Biochemist: The target is a NUDIX hydrolase from Mycobacteroides, and the binder is a nanobody.

Target sequence: MSFSVGVAGIVINETDVLIIQRADSGTWESSGGVLEHGETFVEGVRREVLEETGVIVDVHELAVCYLNTSKHVVALAFRCTPQSGTPRPGAESLAVQWVPVAEAVARLNPVFAIRVSDALRPSGQPAVCHHDGVTLIDCRPQGR

Starting nanobody: EVQLVESGGGLVQAGGSLRLSCVASGINPNLEFAAWYRQPPGNERDWVATIYREQLAYADSVKGRFTVSRDNAKNTLYLQMNSLEPEDTATYYCWDVTRNIWGQGTLVTVSS

Predicted structure:
């Protein structure tokens, strides 16, 4: 039994966020995927965002570490800002859109909407959270 | 920690109006990133409206009838509901998205 490591880029431009529609599930999420052998976290985030969206990003601080207890995935979500590139779908995405943060709440699974909120916080302390893919179980520090 | 308390619900006839309030209290109780959801009887919670800084977004079913606003001095989020319909009957919840904190809800019943 093993865990996989996922990385995600929460790409923010002022008050817009970049979201993708997953080809496999049809759901809207932040860009991300499995960390590949030989990559650093920054390299993995940059690669996944580029592959899925066509956007080259600057990768900034870790916003949150999530453990998906149902799928056995540790996901590290980083705050990112766009550097270049025009958004377009990749092989694993049906759509890629810049949306106002307020609209993203409606489109994203609540677990993933909270990742956007975590990336928008001015705090320098990352959160550590647990979820089961549907429900947030807990986060540290508390009261986030 | 922050707590949210909704109020302003009640019974109203179709075509009427209500204003809901969500008061945040505690340490640093701003509502910069917050939302209204509603749960009709026997159904799941549905998104109603979101506010993030100056951005506002509304569900299609409430556009033009509902307005979300915030009073930062009072740490209060409002939902002005006009032209109410029986389908708007639900328990309305305030969600502080940043802190992932929900209020306890306030019931709105719209009679025909």
């Amino acid at each position: 039994m093993s865990f996989s490591v996922g990385v995600a880029g929460i790409v923010i431009n002022e008050t817009d966020v970049l979201i993708i529609q997953r080809a496999d599930s049809g759901t809207w999420e932040s860009s991300g995927g499995v960390l590949e052998h030989g990559e650093t976290f920054v390299e993995g985030v940059r690669r996944e965002v580029l592959e899925e969206t066509g956007v080259i990003v600057d990768v900034h601080e870790l916003a949150v570490c999530y453990l998906n207890t149902s799928k056995h995935v540790v996901a590290l979500a980083f705050r990112c800002t766009p550097q270049s590139g025009t958004p377009r779908p990749g092989a694993e995405s049906l759509a890629v859109q810049w949306v106002p943060v307020a609209e993203a709440v409606a489109r994203l699974n609540p677990v993933f909407a909270i990742r956007v909120s975590d990336a928008l916080r001015p705090s320098g302390q990352p959160a550590v959270c647990h979820h089961d893919g549907v429900t947030l179980i807990d986060c540290r520090p508390q009261g986030r | 920690e922050v707590q949210l308390v909704e109020s302003g619900g009640g019974l109203v006839q179709a075509g009427g109006s209500l204003r809901l309030s969500c008061v945040a209290s505690g340490i640093n109780p701003n509502l910069e990133f917050a939302a209204w959801y509603r749960q009709p009887p026997g159904n799941e919670r549905d998104w109603v409206a979101t506010i993030y800084r100056e951005q506002l977004a509304y569900a299609d079913s409430v556009k033009g009838r509902f307005t979300v606003s915030r009073d930062n001095a009072k740490n209060t989020l409002y939902l002005q509901m006009n032209s109410l319909e029986p389908e708007d009957t639900a328990t309305y919840y305030c969600w502080d998205v940043t802190r992932n904190i929900w209020g306890q809800g306030t019931l709105v019943t719209v009679s025909s």

Where do they meet?

Structural biologist: Mainly on the target's helices between Val101 and Leu120, bordered by Thr15, Pro100, Arg121 and the C-terminal tail. Numbering is sequential along each chain, with no antibody scheme. The structures and binding changes here are all computed predictions, not observations.

Biochemist: The first step swaps the nanobody's phenylalanine 33 to glutamine. What does that do?

Structural biologist: Phe33, in CDR1, rests against the target's Val101, Val105, Ser117 and Leu120. Computed binding goes down sharply, and no reliable pose emerges. A polar amide is probably a poor substitute for a ring on this mostly hydrophobic patch.

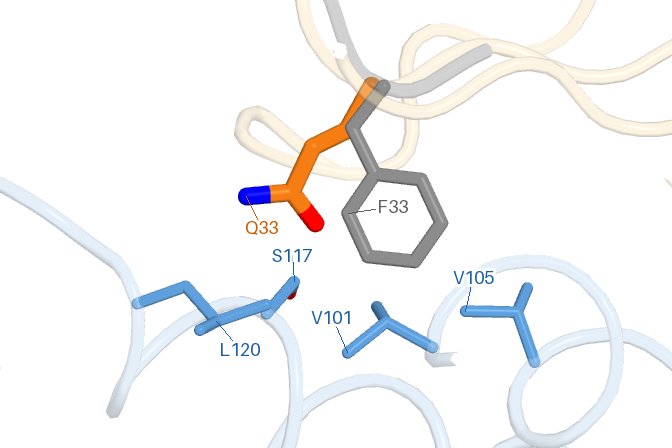
Phenylalanine 33 to glutamine beside the target's Val101, Val105, Ser117 and Leu120, with the old side chain gray, the new one orange and target residues blue. Only one of the repeated predictions is pictured each time, with dashes for its possible hydrogen bonds; the discussion ignores those that don't recur across predictions.

Biochemist: What about phenylalanine 33 to leucine, glutamate 54 to aspartate and glutamine 55 to glutamate together?

Structural biologist: Besides Phe33, this involves two CDR2 residues. Glu54 has no consistent partner, while Gln55 hydrogen-bonds to the target's Thr15 and the backbone of Thr15, Val101 and Ala102, and touches Pro100. The variant is expected to be a much weaker binder, with an uncertain placement. Glutamate cannot donate hydrogen bonds as glutamine does, but any of the swaps could be responsible.

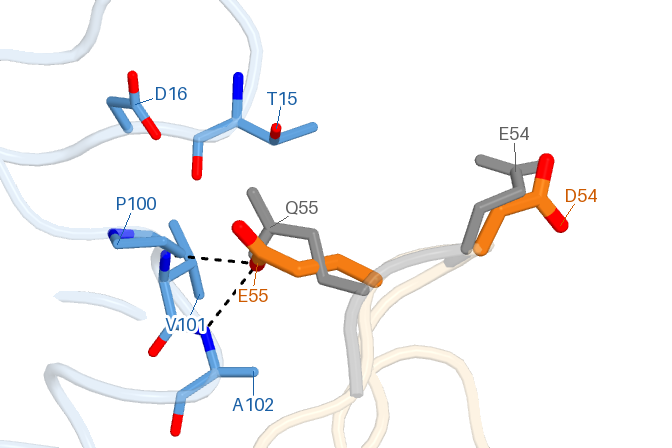
Glutamine 55 to glutamate and glutamate 54 to aspartate, with the target's Thr15, Asp16, Pro100, Val101 and Ala102.

Biochemist: And tyrosine 52 to lysine?

Structural biologist: Tyr52, also in CDR2, lies against the target's Thr15, Val101 and Leu120. Computed binding goes far down, and the model cannot place the nanobody dependably. Lysine brings a flexible, charged chain to a largely nonpolar surface, which likely suits a flat ring better.

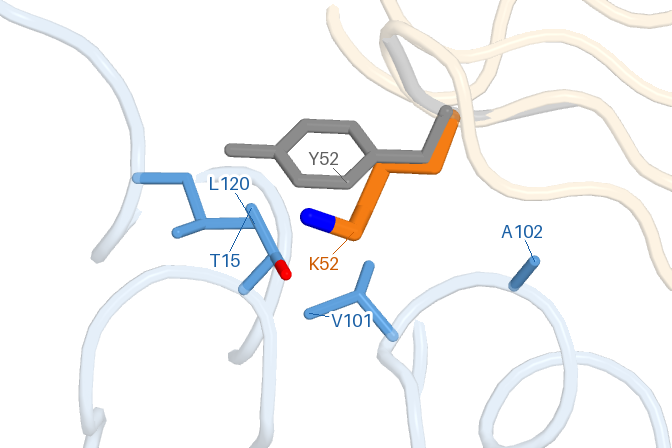
Tyrosine 52 to lysine, overlaid on the starting pose, near the target's Thr15, Val101 and Leu120.

Biochemist: How does tyrosine 52 to glutamine compare?

Structural biologist: It replaces the same ring over the target's Val101 and Leu120. This too is expected to be a far weaker binder, without a settled pose. Glutamine is neutral, so lysine's charge is probably not the whole explanation.

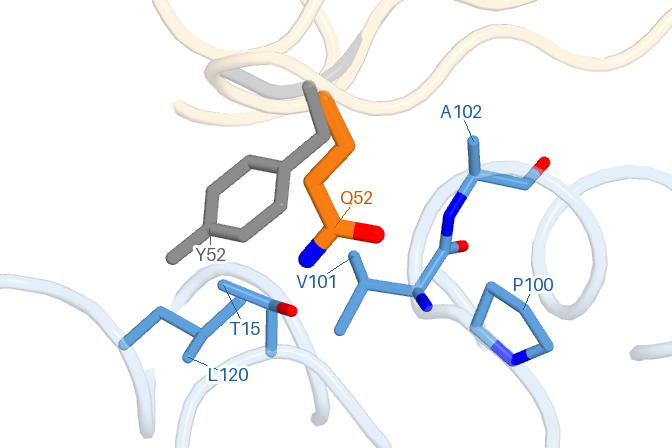
Tyrosine 52 to glutamine, overlaid on the starting pose, near the target's Thr15, Val101 and Leu120.

Biochemist: What happens with alanine 57 to threonine?

Structural biologist: Ala57, in CDR2, meets the target's Ala102 and Glu103. Computed binding goes down steeply, leaving no trustworthy arrangement. The nanobody may approach the helix too closely here to fit a branched side chain.

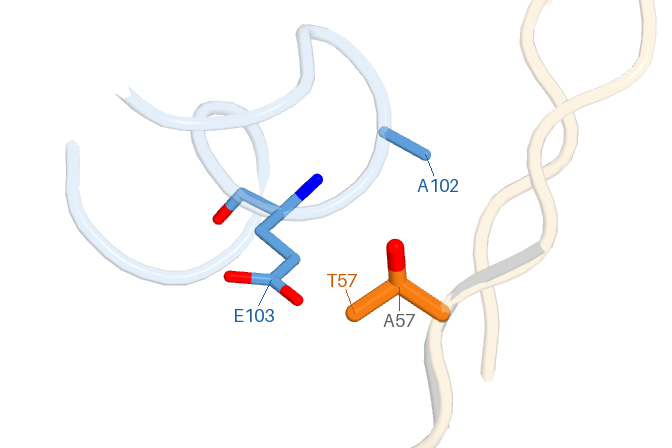
Alanine 57 to threonine, overlaid on the starting pose, beside the target's Ala102 and Glu103.

Biochemist: Next come tyrosine 52 to methionine, glutamine 55 to phenylalanine and asparagine 100 to valine.

Structural biologist: Tyr52 and Gln55 both engage the target's Thr15 and Val101, while Asn100, in CDR3, touches its Ile114 and Leu136. The combination is expected to be a much weaker binder, and its pose is unresolved. Phenylalanine cannot make Gln55's side-chain hydrogen bonds, though that loss cannot be separated from the other changes.

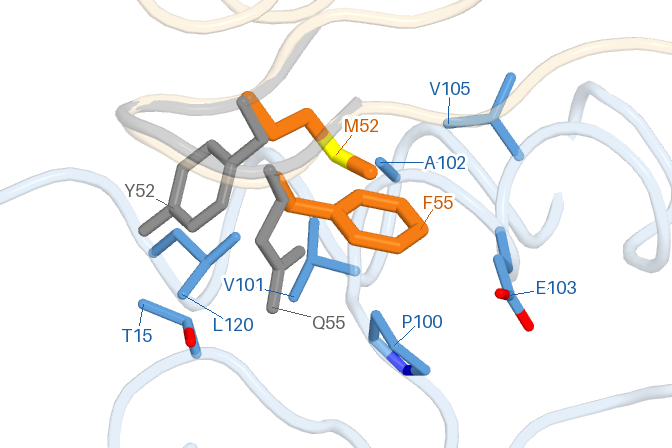
Glutamine 55 to phenylalanine and tyrosine 52 to methionine, overlaid on the starting pose, with the target's Thr15, Pro100, Val101 and Leu120.

Biochemist: And threonine 50 to glutamate?

Structural biologist: Thr50, in CDR2, sits against the target's Ala102 and Val105. Computed binding goes down heavily, with no dependable pose. A longer, charged side chain would presumably be crowded and cut off from water there.

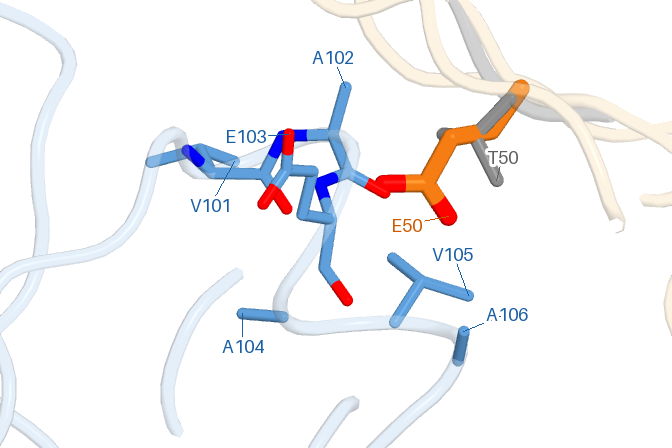
Threonine 50 to glutamate, overlaid on the starting pose, near the target's Ala102, Glu103 and Val105.

Biochemist: What of alanine 57 to proline?

Structural biologist: That changes the methyl group facing the target's Ala102 and Glu103. A weaker binder is expected, though the drop is smaller than with threonine. The placement is again uncertain. Both replacements add bulk, which fits a tight space, and proline also constrains the backbone.

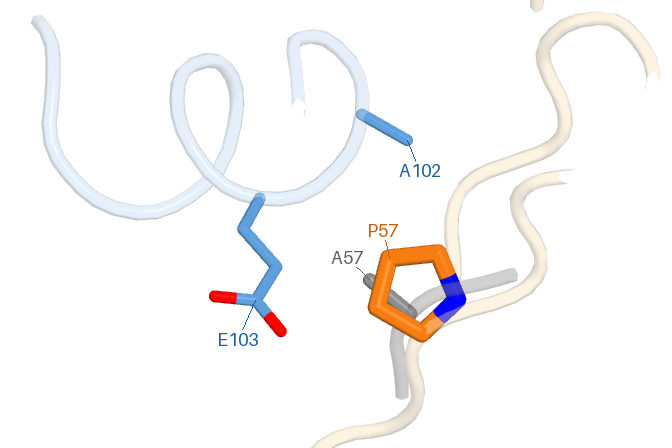
Alanine 57 to proline beside the target's Ala102 and Glu103.

Biochemist: How about tyrosine 52 to alanine?

Structural biologist: This removes the ring covering the target's Thr15, Val101 and Leu120. Computed binding goes down greatly, and no clear pose forms. Alanine adds neither charge nor bulk, so the ring itself seems to matter.

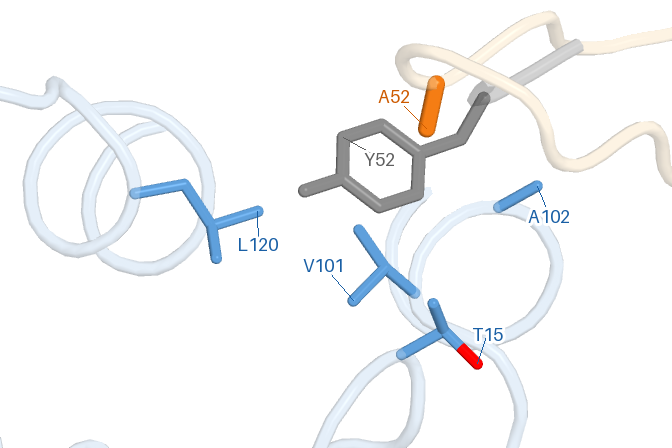
Tyrosine 52 to alanine near the target's Thr15, Val101 and Leu120.

Biochemist: Then phenylalanine 33 to glutamate, tyrosine 52 to tryptophan and valine 97 to threonine?

Structural biologist: The two rings share the target's Val101 and Leu120, while Val97, in CDR3, only grazes its Ser117. The result is expected to be a far weaker binder, with no reliable placement. A charge at position 33 could explain that, so this step cannot tell us whether tryptophan alone would fit.

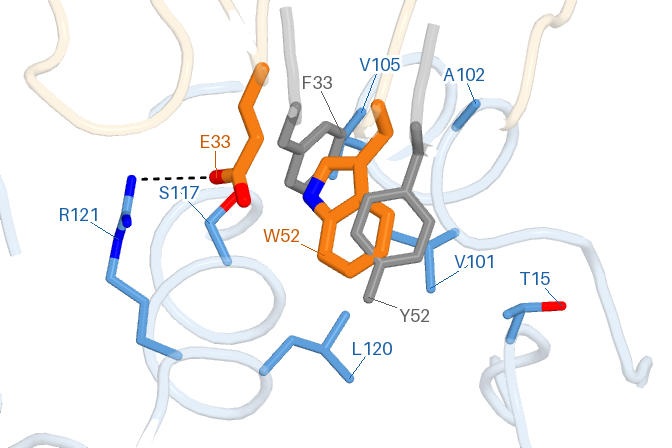
Tyrosine 52 to tryptophan and phenylalanine 33 to glutamate, with the target's Thr15, Val101, Val105, Ser117 and Leu120.

Biochemist: And tyrosine 52 to threonine?

Structural biologist: Again the contacts involved are the target's Thr15, Val101 and Leu120. Computed binding goes a long way down, and the pose is doubtful. Threonine retains a hydroxyl but probably lacks the ring's reach and breadth.

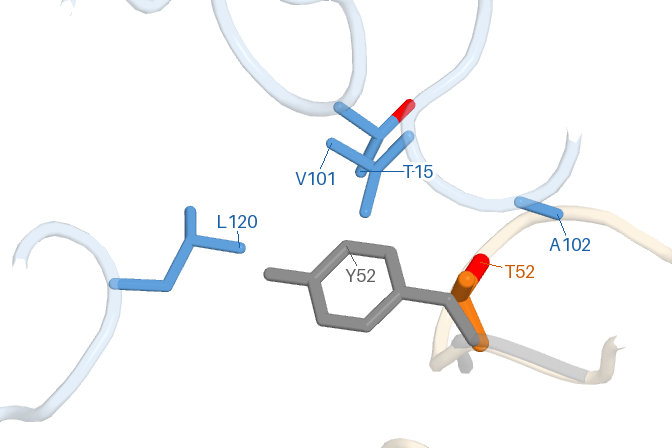
Tyrosine 52 to threonine, overlaid on the starting pose, near the target's Thr15, Val101 and Leu120.

Biochemist: What does arginine 99 to threonine do?

Structural biologist: Arg99, in CDR3, touches Gly143 and Arg144 in the target's tail and makes a backbone-to-backbone hydrogen bond with Arg144. Computed binding goes up, and this variant replaces the starting design as the current lead. Thr99 keeps only the Gly143 contact, so the contacts do not explain the gain. Removing a positive charge beside the target's arginine may help.

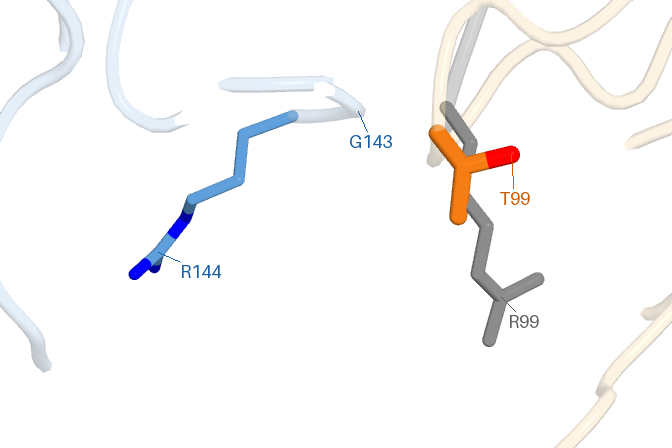
Arginine 99 to threonine beside the target's Gly143 and Arg144.

Biochemist: On that background, asparagine 100 to serine?

Structural biologist: In the current lead, Asn100 touches just the target's Ile114. The variant is expected to be a stronger binder, so Ser100 is carried forward with Thr99. Serine contacts both Ile114 and Leu136, perhaps because a smaller side chain lets the loop settle closer.

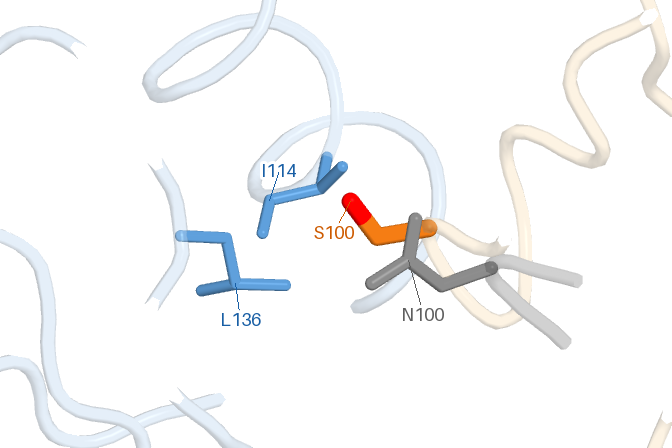
Asparagine 100 to serine beside the target's Ile114 and Leu136.

Biochemist: What about phenylalanine 33 to isoleucine, threonine 99 to histidine and serine 100 to leucine?

Structural biologist: Here Phe33 touches the target's Val101, Val105 and Ser117, Thr99 its Gly143, and Ser100 its Ile114 and Leu136. Computed binding goes down. His99 and Leu100 keep the same partners, but Ile33 reaches only Ser117, and the nanobody's Trp95 loses Ile114. Reduced hydrophobic contact is a plausible cause, although no single swap can be blamed.

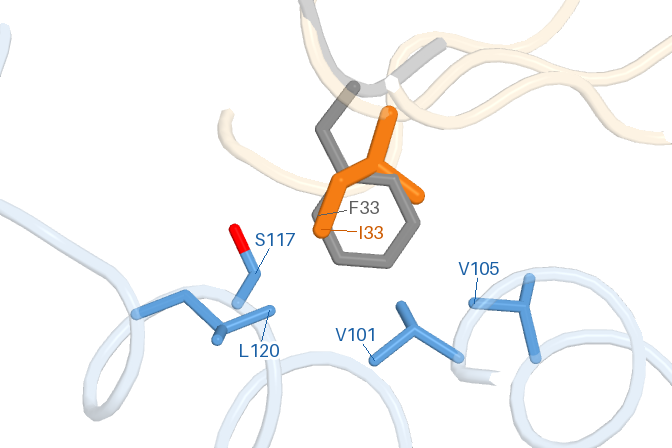
Phenylalanine 33 to isoleucine, with the target's Val101, Val105, Ser117 and Leu120.

Biochemist: And serine 100 to leucine by itself?

Structural biologist: Ser100 sits against the target's Ile114 and Leu136. With leucine, the nanobody is expected to be a weaker binder. Leu100 keeps Ile114 and trades Leu136 for Cys139. The nanobody's Gln55 gains contact with Thr15, and its Val97 a backbone hydrogen bond to Ser117, but Trp95 loses the target's Pro110 and Ile114. The extra bulk seems to shift CDR3 at the tryptophan's expense.

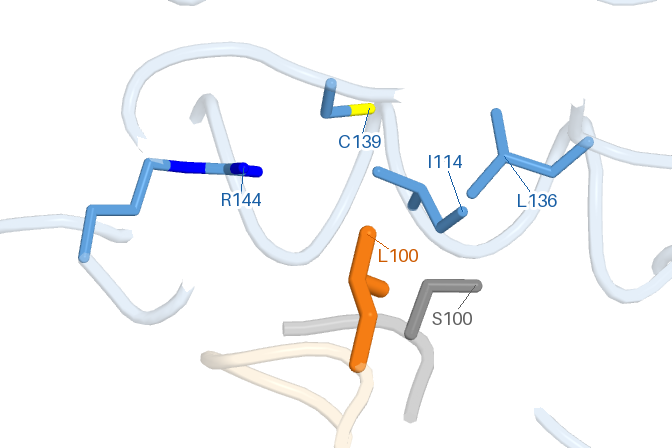
Serine 100 to leucine, with the target's Ile114, Leu136, Cys139 and Arg144.

Biochemist: What happens with tryptophan 95 to tyrosine?

Structural biologist: Trp95, in CDR3, covers the target's Pro110, Ala113 and Ile114. Computed binding goes down sharply. Tyr95 still touches Pro110 and hydrogen-bonds to its backbone, but loses the other two, and the nanobody's Ser100 also leaves Ile114. The new hydrogen bond apparently cannot replace the broad nonpolar face of the indole.

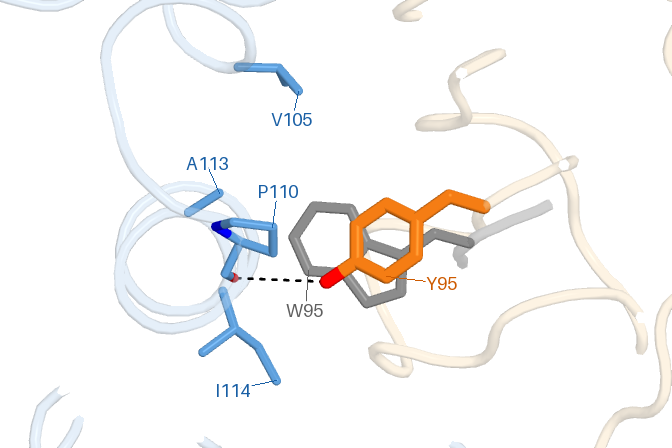
Tryptophan 95 to tyrosine, with the target's Val105, Pro110, Ala113 and Ile114.

Biochemist: And threonine 50 to lysine?

Structural biologist: Thr50 still lies against the target's Ala102 and Val105. This is expected to be a much weaker binder, with no credible pose. Since both charges fare badly, the likely problem is fitting a long, charged chain into a close, nonpolar contact.

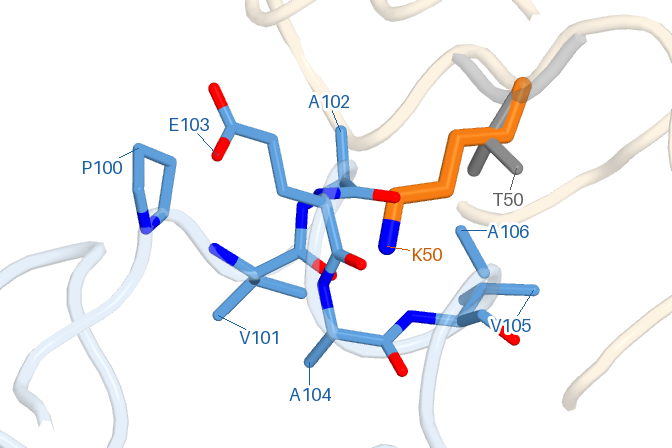
Threonine 50 to lysine, overlaid on the current lead's pose, near the target's Ala102, Glu103 and Val105.

Biochemist: How about valine 97 to isoleucine, threonine 98 to glycine and serine 100 to aspartate?

Structural biologist: Val97 only brushes the target's Ala113, Ile114 and Ser117. Thr98 hydrogen-bonds to Ser117, and Ser100 touches Ile114 and Leu136. Computed binding goes up, and all three swaps enter the current lead. Ile97 reaches the target's Val105, the backbone of Gly98 hydrogen-bonds to Arg121, and Asp100 keeps only Ile114. The nanobody's Phe33 also regains Leu120. Glycine's flexibility and isoleucine's reach may seat the loop better, but their contributions and aspartate's cannot be separated.

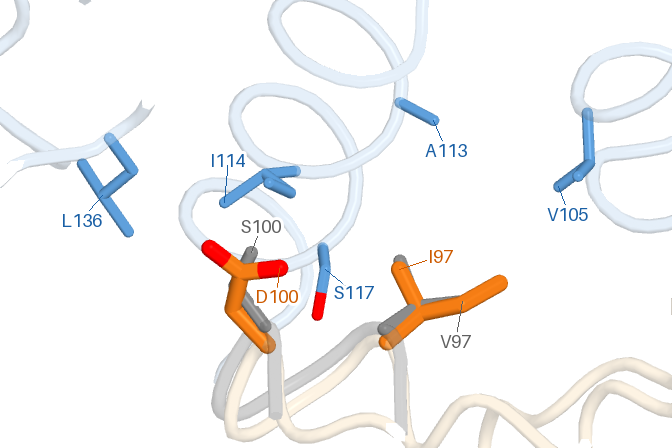
Valine 97 to isoleucine and serine 100 to aspartate, with the target's Val105, Ile114, Ser117 and Leu136.

Biochemist: Which design comes out best overall?

Structural biologist: That one, carrying Ile97, Gly98, Thr99 and Asp100. It is expected to be a far stronger binder than the starting nanobody, and its interface is modelled with confidence.

Final nanobody: EVQLVESGGGLVQAGGSLRLSCVASGINPNLEFAAWYRQPPGNERDWVATIYREQLAYADSVKGRFTVSRDNAKNTLYLQMNSLEPEDTATYYCWDIGTDIWGQGTLVTVSS

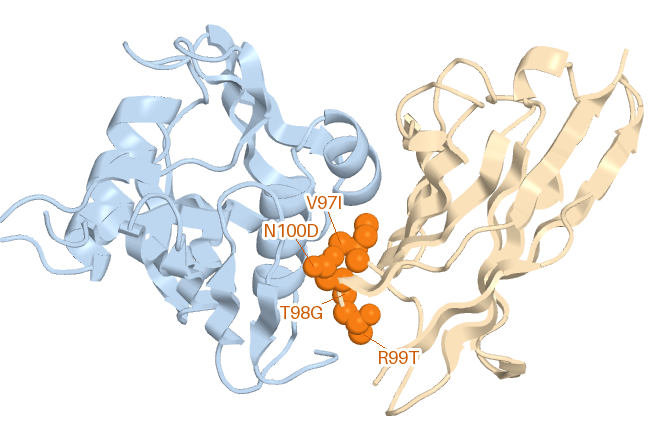
The whole final complex, with the target pale blue, the nanobody pale orange and the side chains that differ from the start as orange spheres.

Biochemist: So what does this target want from a binder?

Structural biologist: The predictions favor broad aromatic side chains on its hydrophobic surface: the nanobody's Phe33 and Tyr52 around the target's Val101 and Leu120, and Trp95 on Pro110 and Ile114. They favor compact, uncharged residues at nanobody positions 50 and 57, facing the target's Ala102. Gln55 supplies hydrogen bonds to the target's backbone, and framework Trp47 touches Ala106, though neither is tested alone.

The room for improvement appears in CDR3, with threonine over arginine at 99, a small polar residue at 100, and Ile97 and Gly98 in combination with Asp100. The predictions argue against giving up the three aromatic side chains, putting a long charged residue at 50, or adding bulk at 57 or 100.